Student: The target is phosphoribosylglycinamide formyltransferase from Dictyostelium discoideum.

Target sequence: MTFNICVLISGNGTNLQAIIDAIESKYLNVCIKVVISNKETAYGLERAKKASIETRVFSLQKYLKQDPINNTRSTYGLELAKIIREYSSIDLIVLAGWMIILPATFLKEFTDNKPTIDIINLHPALPGQYPGAHAIERAFNDFKENKIKHSGIMIHKVIEEVDAGEVILTKEIPILPTDTLESLEERFHQQEHKSLVESIKLLSTK

Starting minibinder: LTPRKRQEKAELEELLREDQEELADKEKAYAAQKDGISKAKQREVRNDIASVKAEIAELQNELEKDQ

A model of the two together, with the target as the first chain:
């Protein structure tokens, strides 16, 4: 039985590339059924095409401009969910640099209707810490004020409350007295790819 | 700014511009059409406008902190 995933992207797609590489090396035994982008210009689409993975583009802004009254972020969520439902046997939806907040209508499709499908995201903080933007910078500043000794990354299920869903995996990231914000962010970046791949492996082997 | 931080800033700036255009288009259309649409649709559009305004404020704050 093949574990099938749908990957959502908005940009460069370096997390997507890490997943592709892990599949090609046979570290992951999964199939990417489709990569969906909200931007025609996302370089991650080229990464998917080079790997012979089906791509779809569904631009939020183009959708909204077609009918600013009848088309809303809520109706975009319903239509995005319909696109994903066109693919049978999707086991997991992976946010890999997706930069649009997913509307409740999208999330409810996959929690309230069968088959249910989990959605996972990476947040660069440990559970219960630094929700929302600038999580790495906020942790860096707290370290400088001696409020914490380390931070980390979590992979979590996506629910309507931002960064609050069930935790799949965490990775502790040390903060060093010699760090600049830039060196800390680079340490996070290196671990983000690995953590996302490990989370998919964990979920695909249950 | 590092190359990664420059790319991240540019992505946020693009998202902000798109959200500002979305807001302007929706406010213009709503002002022109609100009396001809249902009260349920009026509420949906107002909620959508409020959501975009909140996201714009968050993006503006994020971009100011990167200075």
């Amino acid at each position: 039985m093949t574990f099938n995933i749908c990957v959502l992207i908005s940009g460069n797609g370096t997390n997507l590339q890490a997943i592709i590489d892990a599949i090609e090396s046979k570290y992951l035994n999964v199939c990417i059924k489709v990569v969906i982008s909200n931007k025609e210009t996302a370089y991650g689409l080229e990464r998917a095409k080079k790997a012979s993975i089906e791509t779809r583009v569904f631009s939020l802004q183009k959708y909204l401009k077609q009918d600013p009254i009848n088309n809303t972020r809520s109706t975009y969520g319903l239509e995005l969910a319909k696109i994903i439902r066109e693919y049978s046997s999707i086991d997991l939806i992976v946010l890999a640099g997706w930069m649009i907040i997913l509307p409740a209508t999208f999330l409810k499709e996959f929690t309230d209707n069968k088959p249910t499908i989990d959605i996972i995201n990476l947040h660069p903080a440990l559970p219960g810490q630094y929700p929302g933007a600038h999580a790495i910078e906020r942790a860096f500043n707290d370290f400088k004020e001696n409020k914490i000794k380390h931070s980390g990354i979590m992979i979590h299920k996506v629910i309507e409350e931002v960064d609050a869903g069930e935790v799949i995996l965490t990775k502790e990231i040390p903060i060093l007295p010699t760090d600049t914000l830039e060196s800390l962010e680079e340490r996070f970046h290196q671990q983000e790819h690995k953590s996302l791949v490990e989370s998919i492996k964990l979920l695909s082997t249950k | 700014l590092t190359p990664r931080k420059r790319q991240e800033k540019a992505e946020l700036e693009e998202l902000l511009r798109e959200d500002q255009e979305e807001l302007a288009d929706k406010e213009k259309a709503y002002a022109a059409q609100k009396d001809g649409i249902s009260k349920a649709k009026q509420r949906e559009v107002r909620n959508d406008i409020a959501s975009v305004k909140a996201e714009i404020a968050e993006l503006q704050n994020e971009l100011e902190k990167d200075q």

Tutor: All structures and binding effects here are predicted, not measured.

Student: Binder E18 touches target K39 and Q61, K26 hydrogen-bonds to the target's P68 and N71 backbone, and D48 meets target T72 and R73. Can E18->W/K26->Q/D48->Q out-bind the start?

Tutor: No, it is predicted to fall far short. No reliable pose emerges, so contacts cannot explain why.

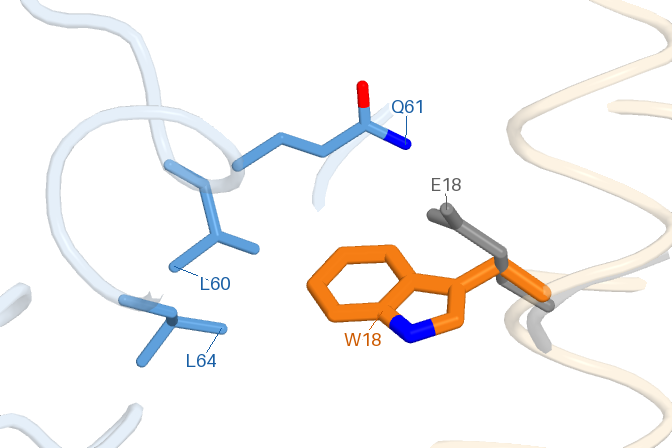
E18->W near target L60, Q61 and L64, with the old side chain gray, the new orange and target residues blue. These views use one predicted model apiece and draw its polar contacts as dashes; only those that persist from model to model count as bonds in the text.

Student: Binder E22 contacts target Q61, L64 and R73. Does shortening it along with E18, in E18->D/E22->T, weaken binding?

Tutor: Not weaker, just equivalent in the predictions, so the parent, our best design so far, stays. D18 keeps both partners, while T22 retains only target L64.

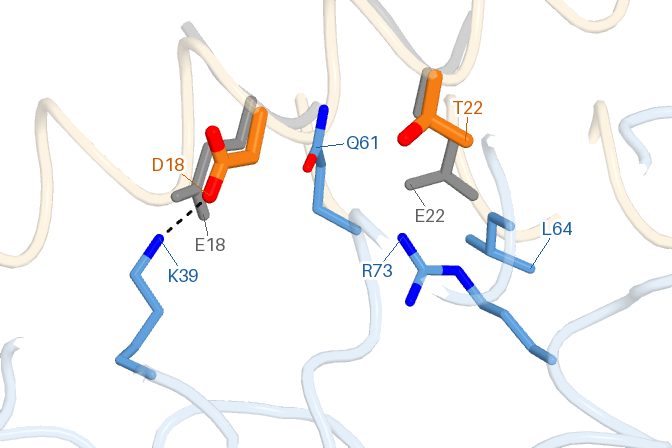
E18->D/E22->T with target K39, Q61, L64 and R73.

Student: Binder E14 pairs with target K39, and D48 bonds to target R73's backbone. Is E14->I/D48->W bad news?

Tutor: Yes, predicted binding suffers badly. Both polar links vanish and the pose shifts, with W48 against target T72. Either change could be responsible.

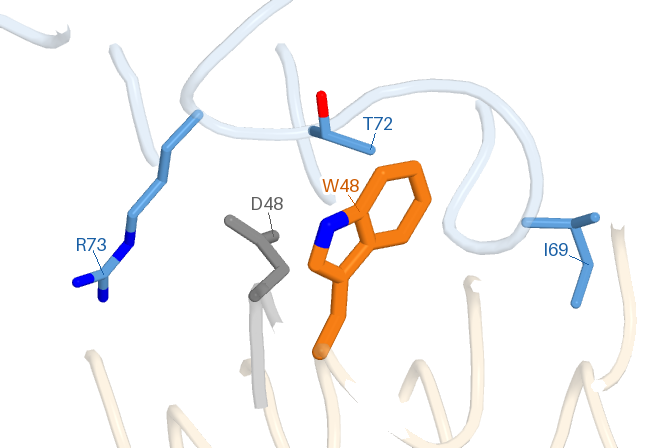
D48->W with target I69, T72 and R73.

Student: Binder K5, early in helix 1, forms a salt bridge with target E185. Could K5->Q cost some grip?

Tutor: No, the modelled grip tightens, and this candidate becomes the parent. Q5 hydrogen-bonds to target E137 and touches target L181, while binder T2 gains target L181 and E185. These contacts apparently outweigh the lost bridge.

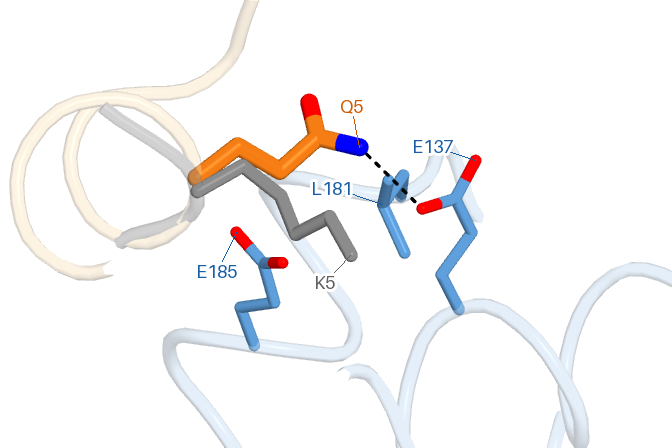
K5->Q with target E137, L181 and E185.

Student: Here binder E18 and E22 still pair with target K39 and R73. Would E18->D/E22->T now be a gain or a loss?

Tutor: A predicted gain, carried forward. Both bridges go, leaving D18 against target Q61 and T22 against target L64. The contacts don't explain the benefit, but the earlier tie suggests it depends on binder Q5.

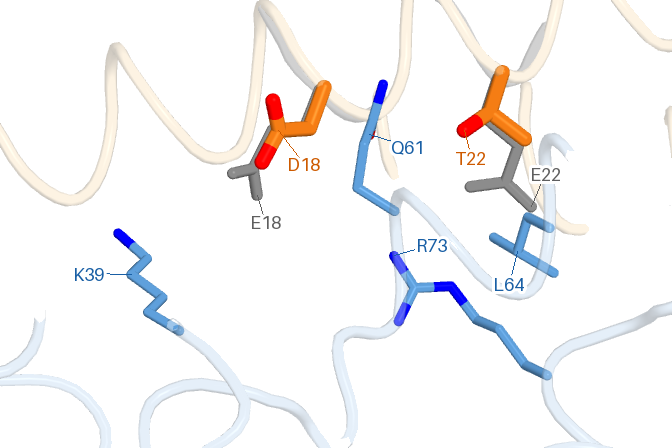
E18->D/E22->T beside target K39, Q61, L64 and R73.

Student: Binder E11 rests on target M99, while E58, in helix 2, has no steady partner. Can E11->N/E58->M out-bind the parent?

Tutor: Yes, by a slight predicted margin, and both changes stay. N11 keeps that contact and M58 reaches target I101. Uncharged side chains may suit these hydrophobic loop residues better.

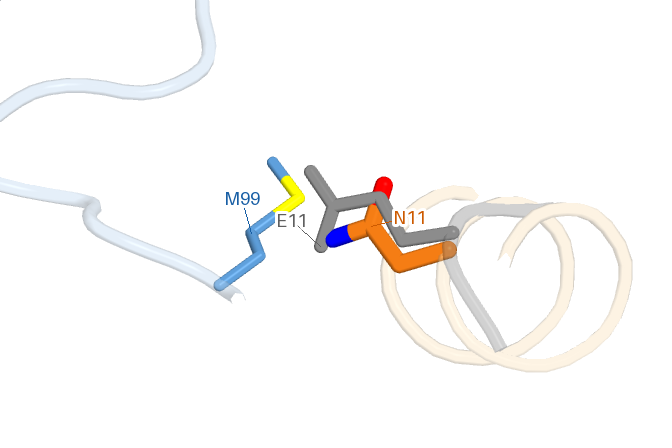
E11->N with target M99.

Student: Binder Q33 grazes target I69, and D66 hydrogen-bonds to target H134. Does Q33->L/D66->T make a weaker binder?

Tutor: An equivalent one, as modelled, so the parent stands. L33 still only grazes, and T66 touches H134 without the bond, which seems dispensable.

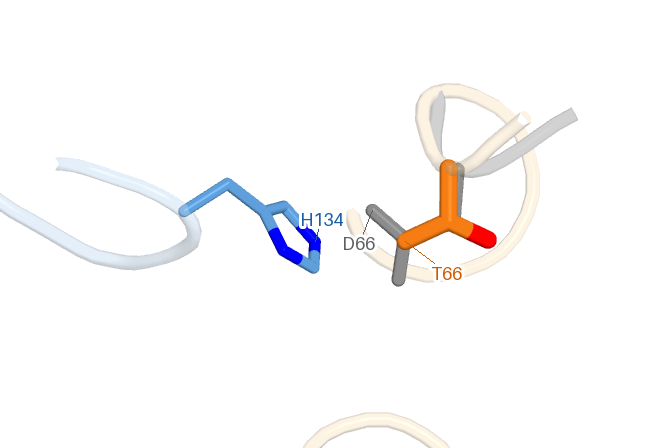
D66->T with target H134.

Student: Is Q5->F/D66->L bad news, given Q5's hold on target E137 and L181, and D66's on target H134?

Tutor: No, the prediction is neutral. F5 lies against target E137 and H134, with a backbone hydrogen bond to the latter, perhaps offsetting glutamine's lost contacts. L66 also touches H134.

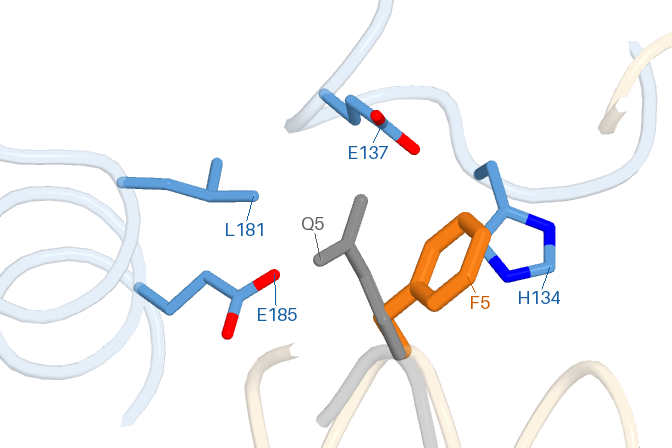
Q5->F with target H134, E137, L181 and E185.

Student: Binder E62 skims target A133 and H134, near D66's contact. Could E62->Q/D66->F loosen the grip?

Tutor: No, the computed grip stays as before. Q62 engages both residues and F66 touches H134, but binder E8 loses its bond to that histidine, possibly cancelling any benefit.

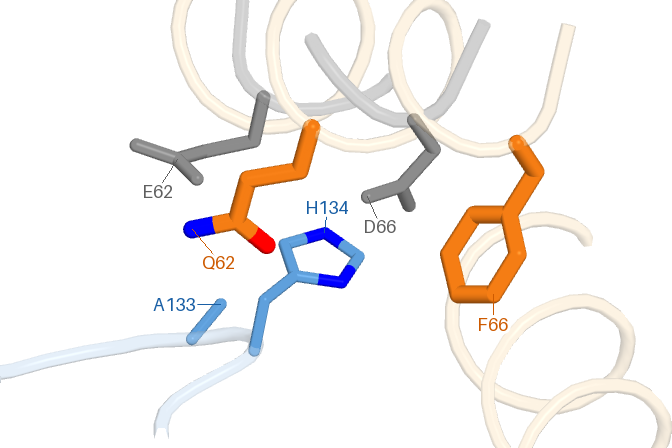
E62->Q/D66->F with target A133 and H134.

Student: Binder D19 and E55, on different helices, both pair with target R73. Would D19->W/E55->D be a gain or a loss?

Tutor: A large predicted loss. D55 keeps its bridge, W19 lies against target L60, L64 and R73, and distant binder T2 loses contacts. Aromatic bulk may be a poor substitute for D19's charge.

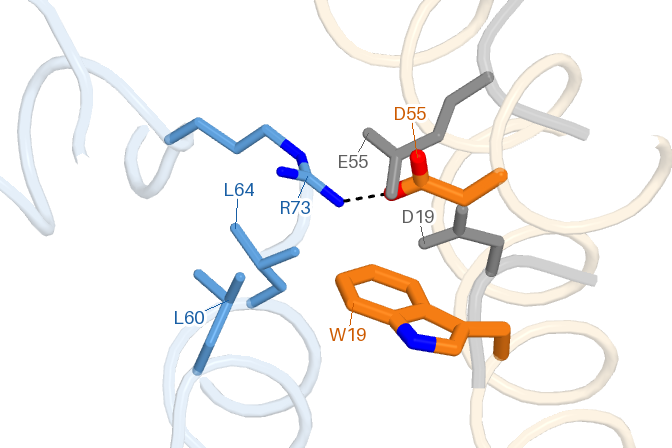
D19->W/E55->D with target L60, L64 and R73.

Student: Binder R4 touches target I136 and E185 and pairs with target E192; E55 and E62 sit as before. Can R4->F/E55->L/E62->Q beat the parent?

Tutor: Yes, it is predicted to, and becomes the parent. F4 rests on target E185 and H189, L55 rests on target R73, and Q62 remains peripheral. Nonpolar packing seems to repay two lost salt bridges, though no single change can take the credit.

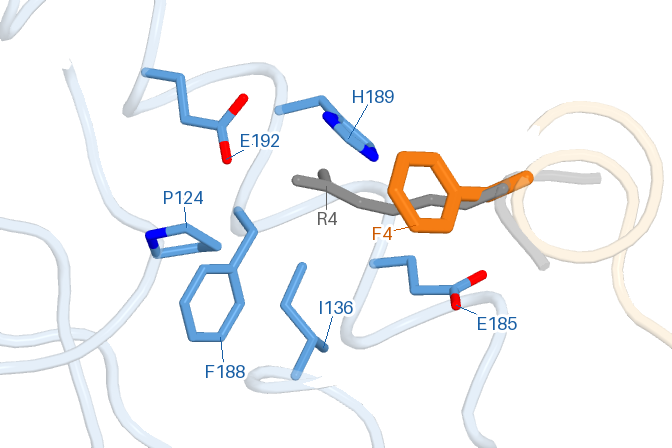
R4->F with target P124, I136, E185, F188, H189 and E192.

Student: With F4 on that target helix and binder D66 now unpartnered, does F4->D/D66->S weaken binding?

Tutor: No, expected binding is equivalent. D4 hydrogen-bonds to target H189, perhaps balancing repulsion from target E185, and S66 brushes target H134. The ring appears replaceable.

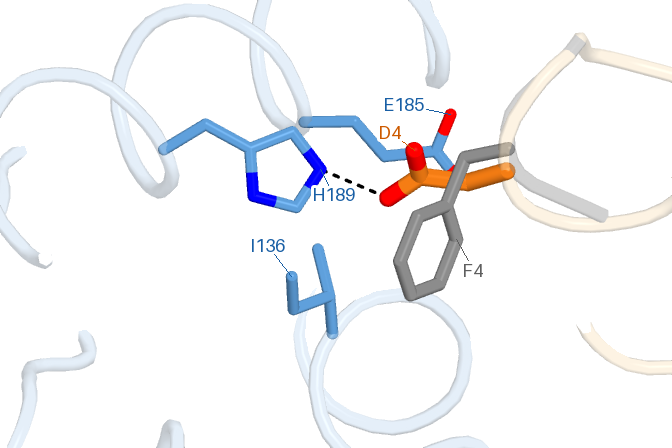
F4->D with target I136, E185 and H189.

Student: Binder Q5 bonds to target E137, while D25 pairs with target K65 and touches target P68. Is Q5->L/D25->N bad news?

Tutor: Yes, predicted binding suffers. The pose shifts, L5 meets target M99, and N25 keeps only P68. The two polar links may help position helix 1.

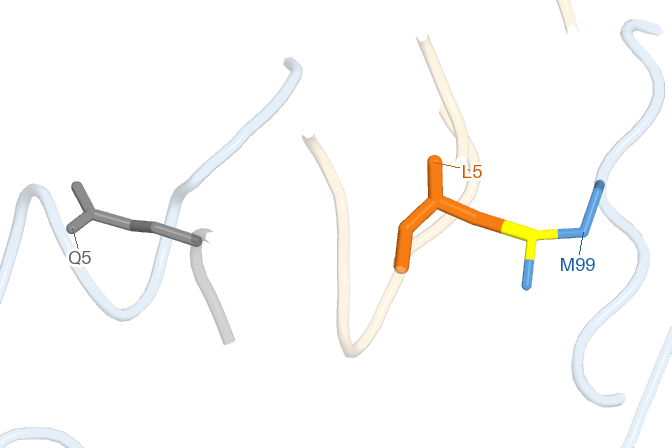
Q5->L with target M99.

Student: Binder E8, D19 and V45 contact target H134, R73 and I69, respectively. Could E8->Y/D19->Y/V45->W cost some grip?

Tutor: Yes, the modelled grip loosens greatly. Y8 meets target M99 and H134, Y19 meets target L60, and W45 finds no stable partner. Losing D19's salt bridge is again a suspect, among several.

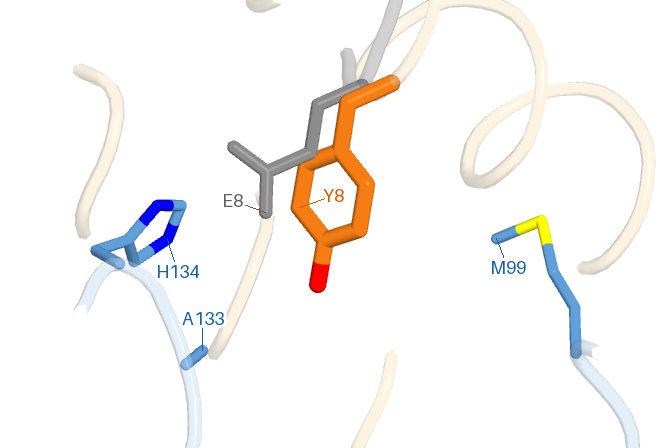
E8->Y with target M99, A133 and H134.

Student: Binder E8 hydrogen-bonds to target H134, and D48 sits against target T72. Is E8->L/D48->L a gain or a loss?

Tutor: A large loss, by prediction. The leucines touch the same partners, but their side chains cannot hydrogen-bond, suggesting that at least one site prefers polarity.

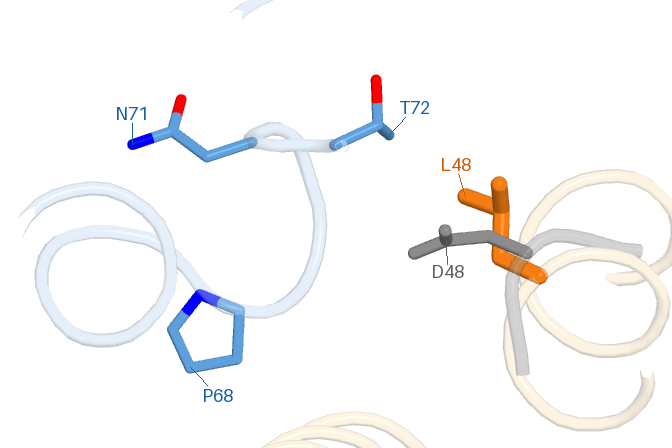
D48->L with target P68, N71 and T72.

Student: Binder K41 hydrogen-bonds to target N70, and D66 is free. Can K41->Q/D66->H out-bind the parent?

Tutor: No, the prediction is a tie. Q41 lets go while H66 bonds to target H134, so the effects may cancel or both be small.

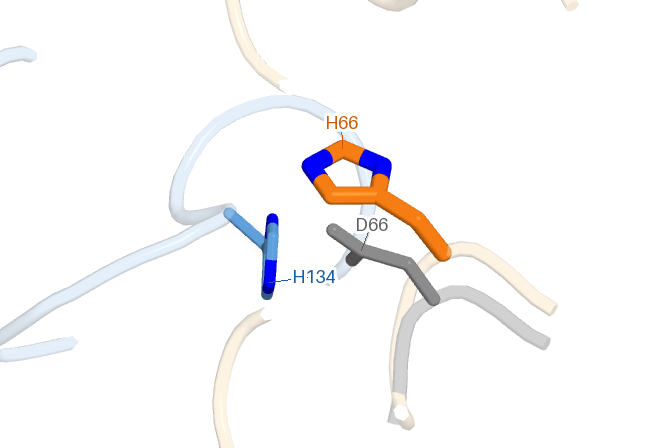
D66->H with target H134.

Student: Binder K26 bonds to the target's P68 and N71 backbone, A29 touches target P68 and I69, and L55 touches target R73. Does K26->F/A29->I/L55->Y weaken binding?

Tutor: Yes, this candidate is predicted to be far weaker, with no trustworthy pose. Lost backbone bonds or crowding at the loop are only guesses.

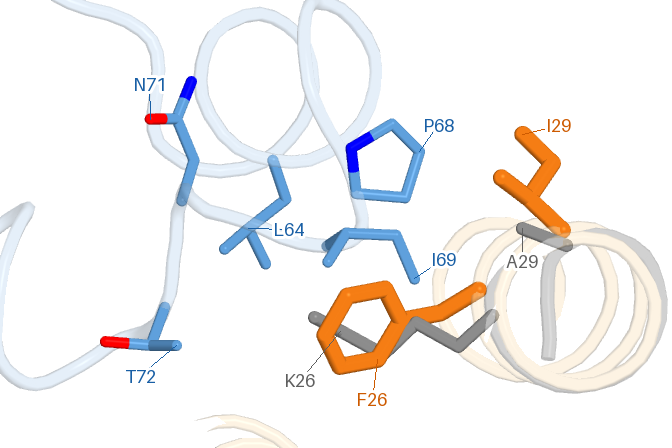
K26->F/A29->I with target L64, P68, I69, N71 and T72.

Student: Is D66->F alone, at the binder's unengaged end, bad news?

Tutor: No, it is neutral for computed binding. F66 touches target H134 and binder K65 pairs with target E137, but contacts from this end seem to add little.

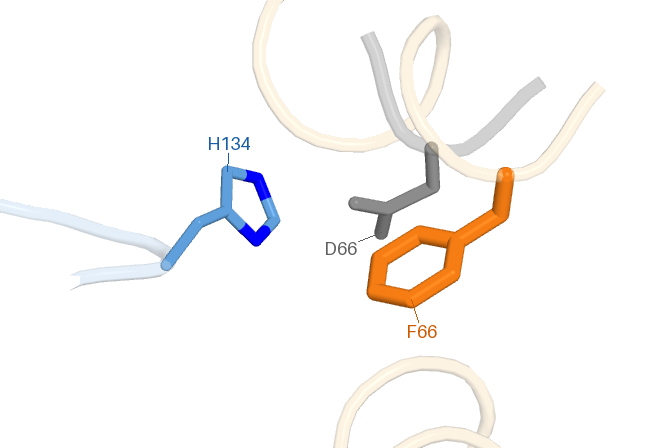
D66->F with target H134.

Student: Binder N11 touches target M99, and E14 pairs with target K39. Could N11->I/E14->D cost some grip?

Tutor: Yes, the predicted grip probably loosens. Both contacts persist, but binder E21 and T22 lose links to target K65 and Q61, which may contribute.

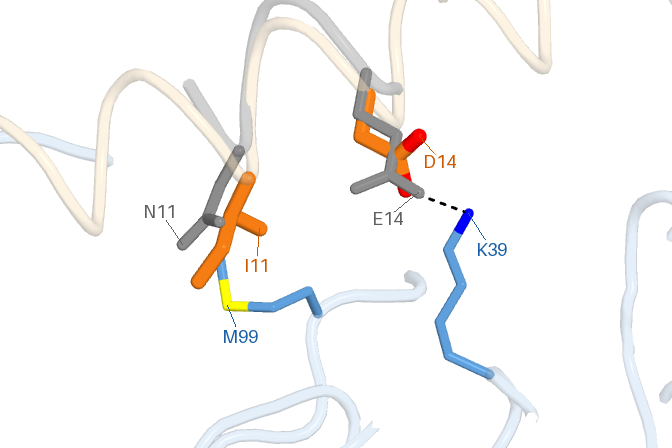
N11->I/E14->D with target K39 and M99.

Student: Which candidate is best overall?

Tutor: The one carrying R4->F/K5->Q/E11->N/E18->D/E22->T/E55->L/E58->M/E62->Q. It is predicted to bind far better than the start, with a confidently modelled interface.

Its sequence: LTPFQRQEKANLEELLRDDQETLADKEKAYAAQKDGISKAKQREVRNDIASVKALIAMLQNQLEKDQ

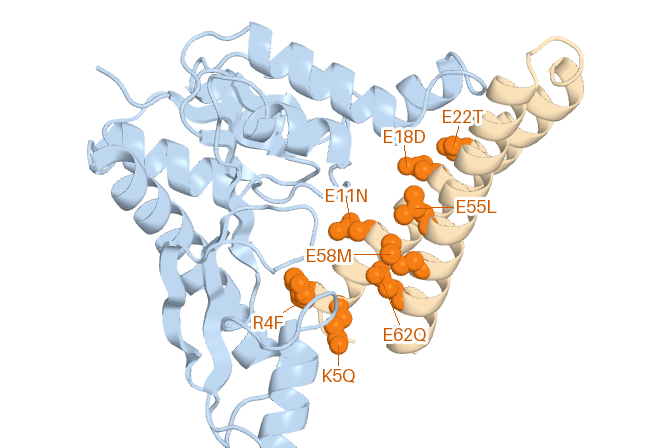
The final complex, with the target pale blue, the binder pale orange and side chains that differ from the start as orange spheres.

Student: What does this target want from a binder?

Tutor: The predictions favor binder T2, F4 and Q5 against the target's L181 to H189 helix, with Q5 also reaching target E137. Glutamine beats lysine at position 5, while aspartate at 4 and phenylalanine at 5 appear tolerated. With Q5 present, they favor short D18 and T22 beside target Q61 and L64. Nonpolar binder L55 and M58, on target R73 and I101, each belong to a favorable combination.

They also favor keeping binder acids E8, E14, D19 and D25 facing target H134, K39, R73 and K65, and binder K26, A29, V45 and D48 along the target's P68 to T72 loop. Avoid bulky or greasy replacements at binder positions 8, 19, 26 and 48, though that warning rests on combined changes. Position 66 accepts many side chains without predicted benefit.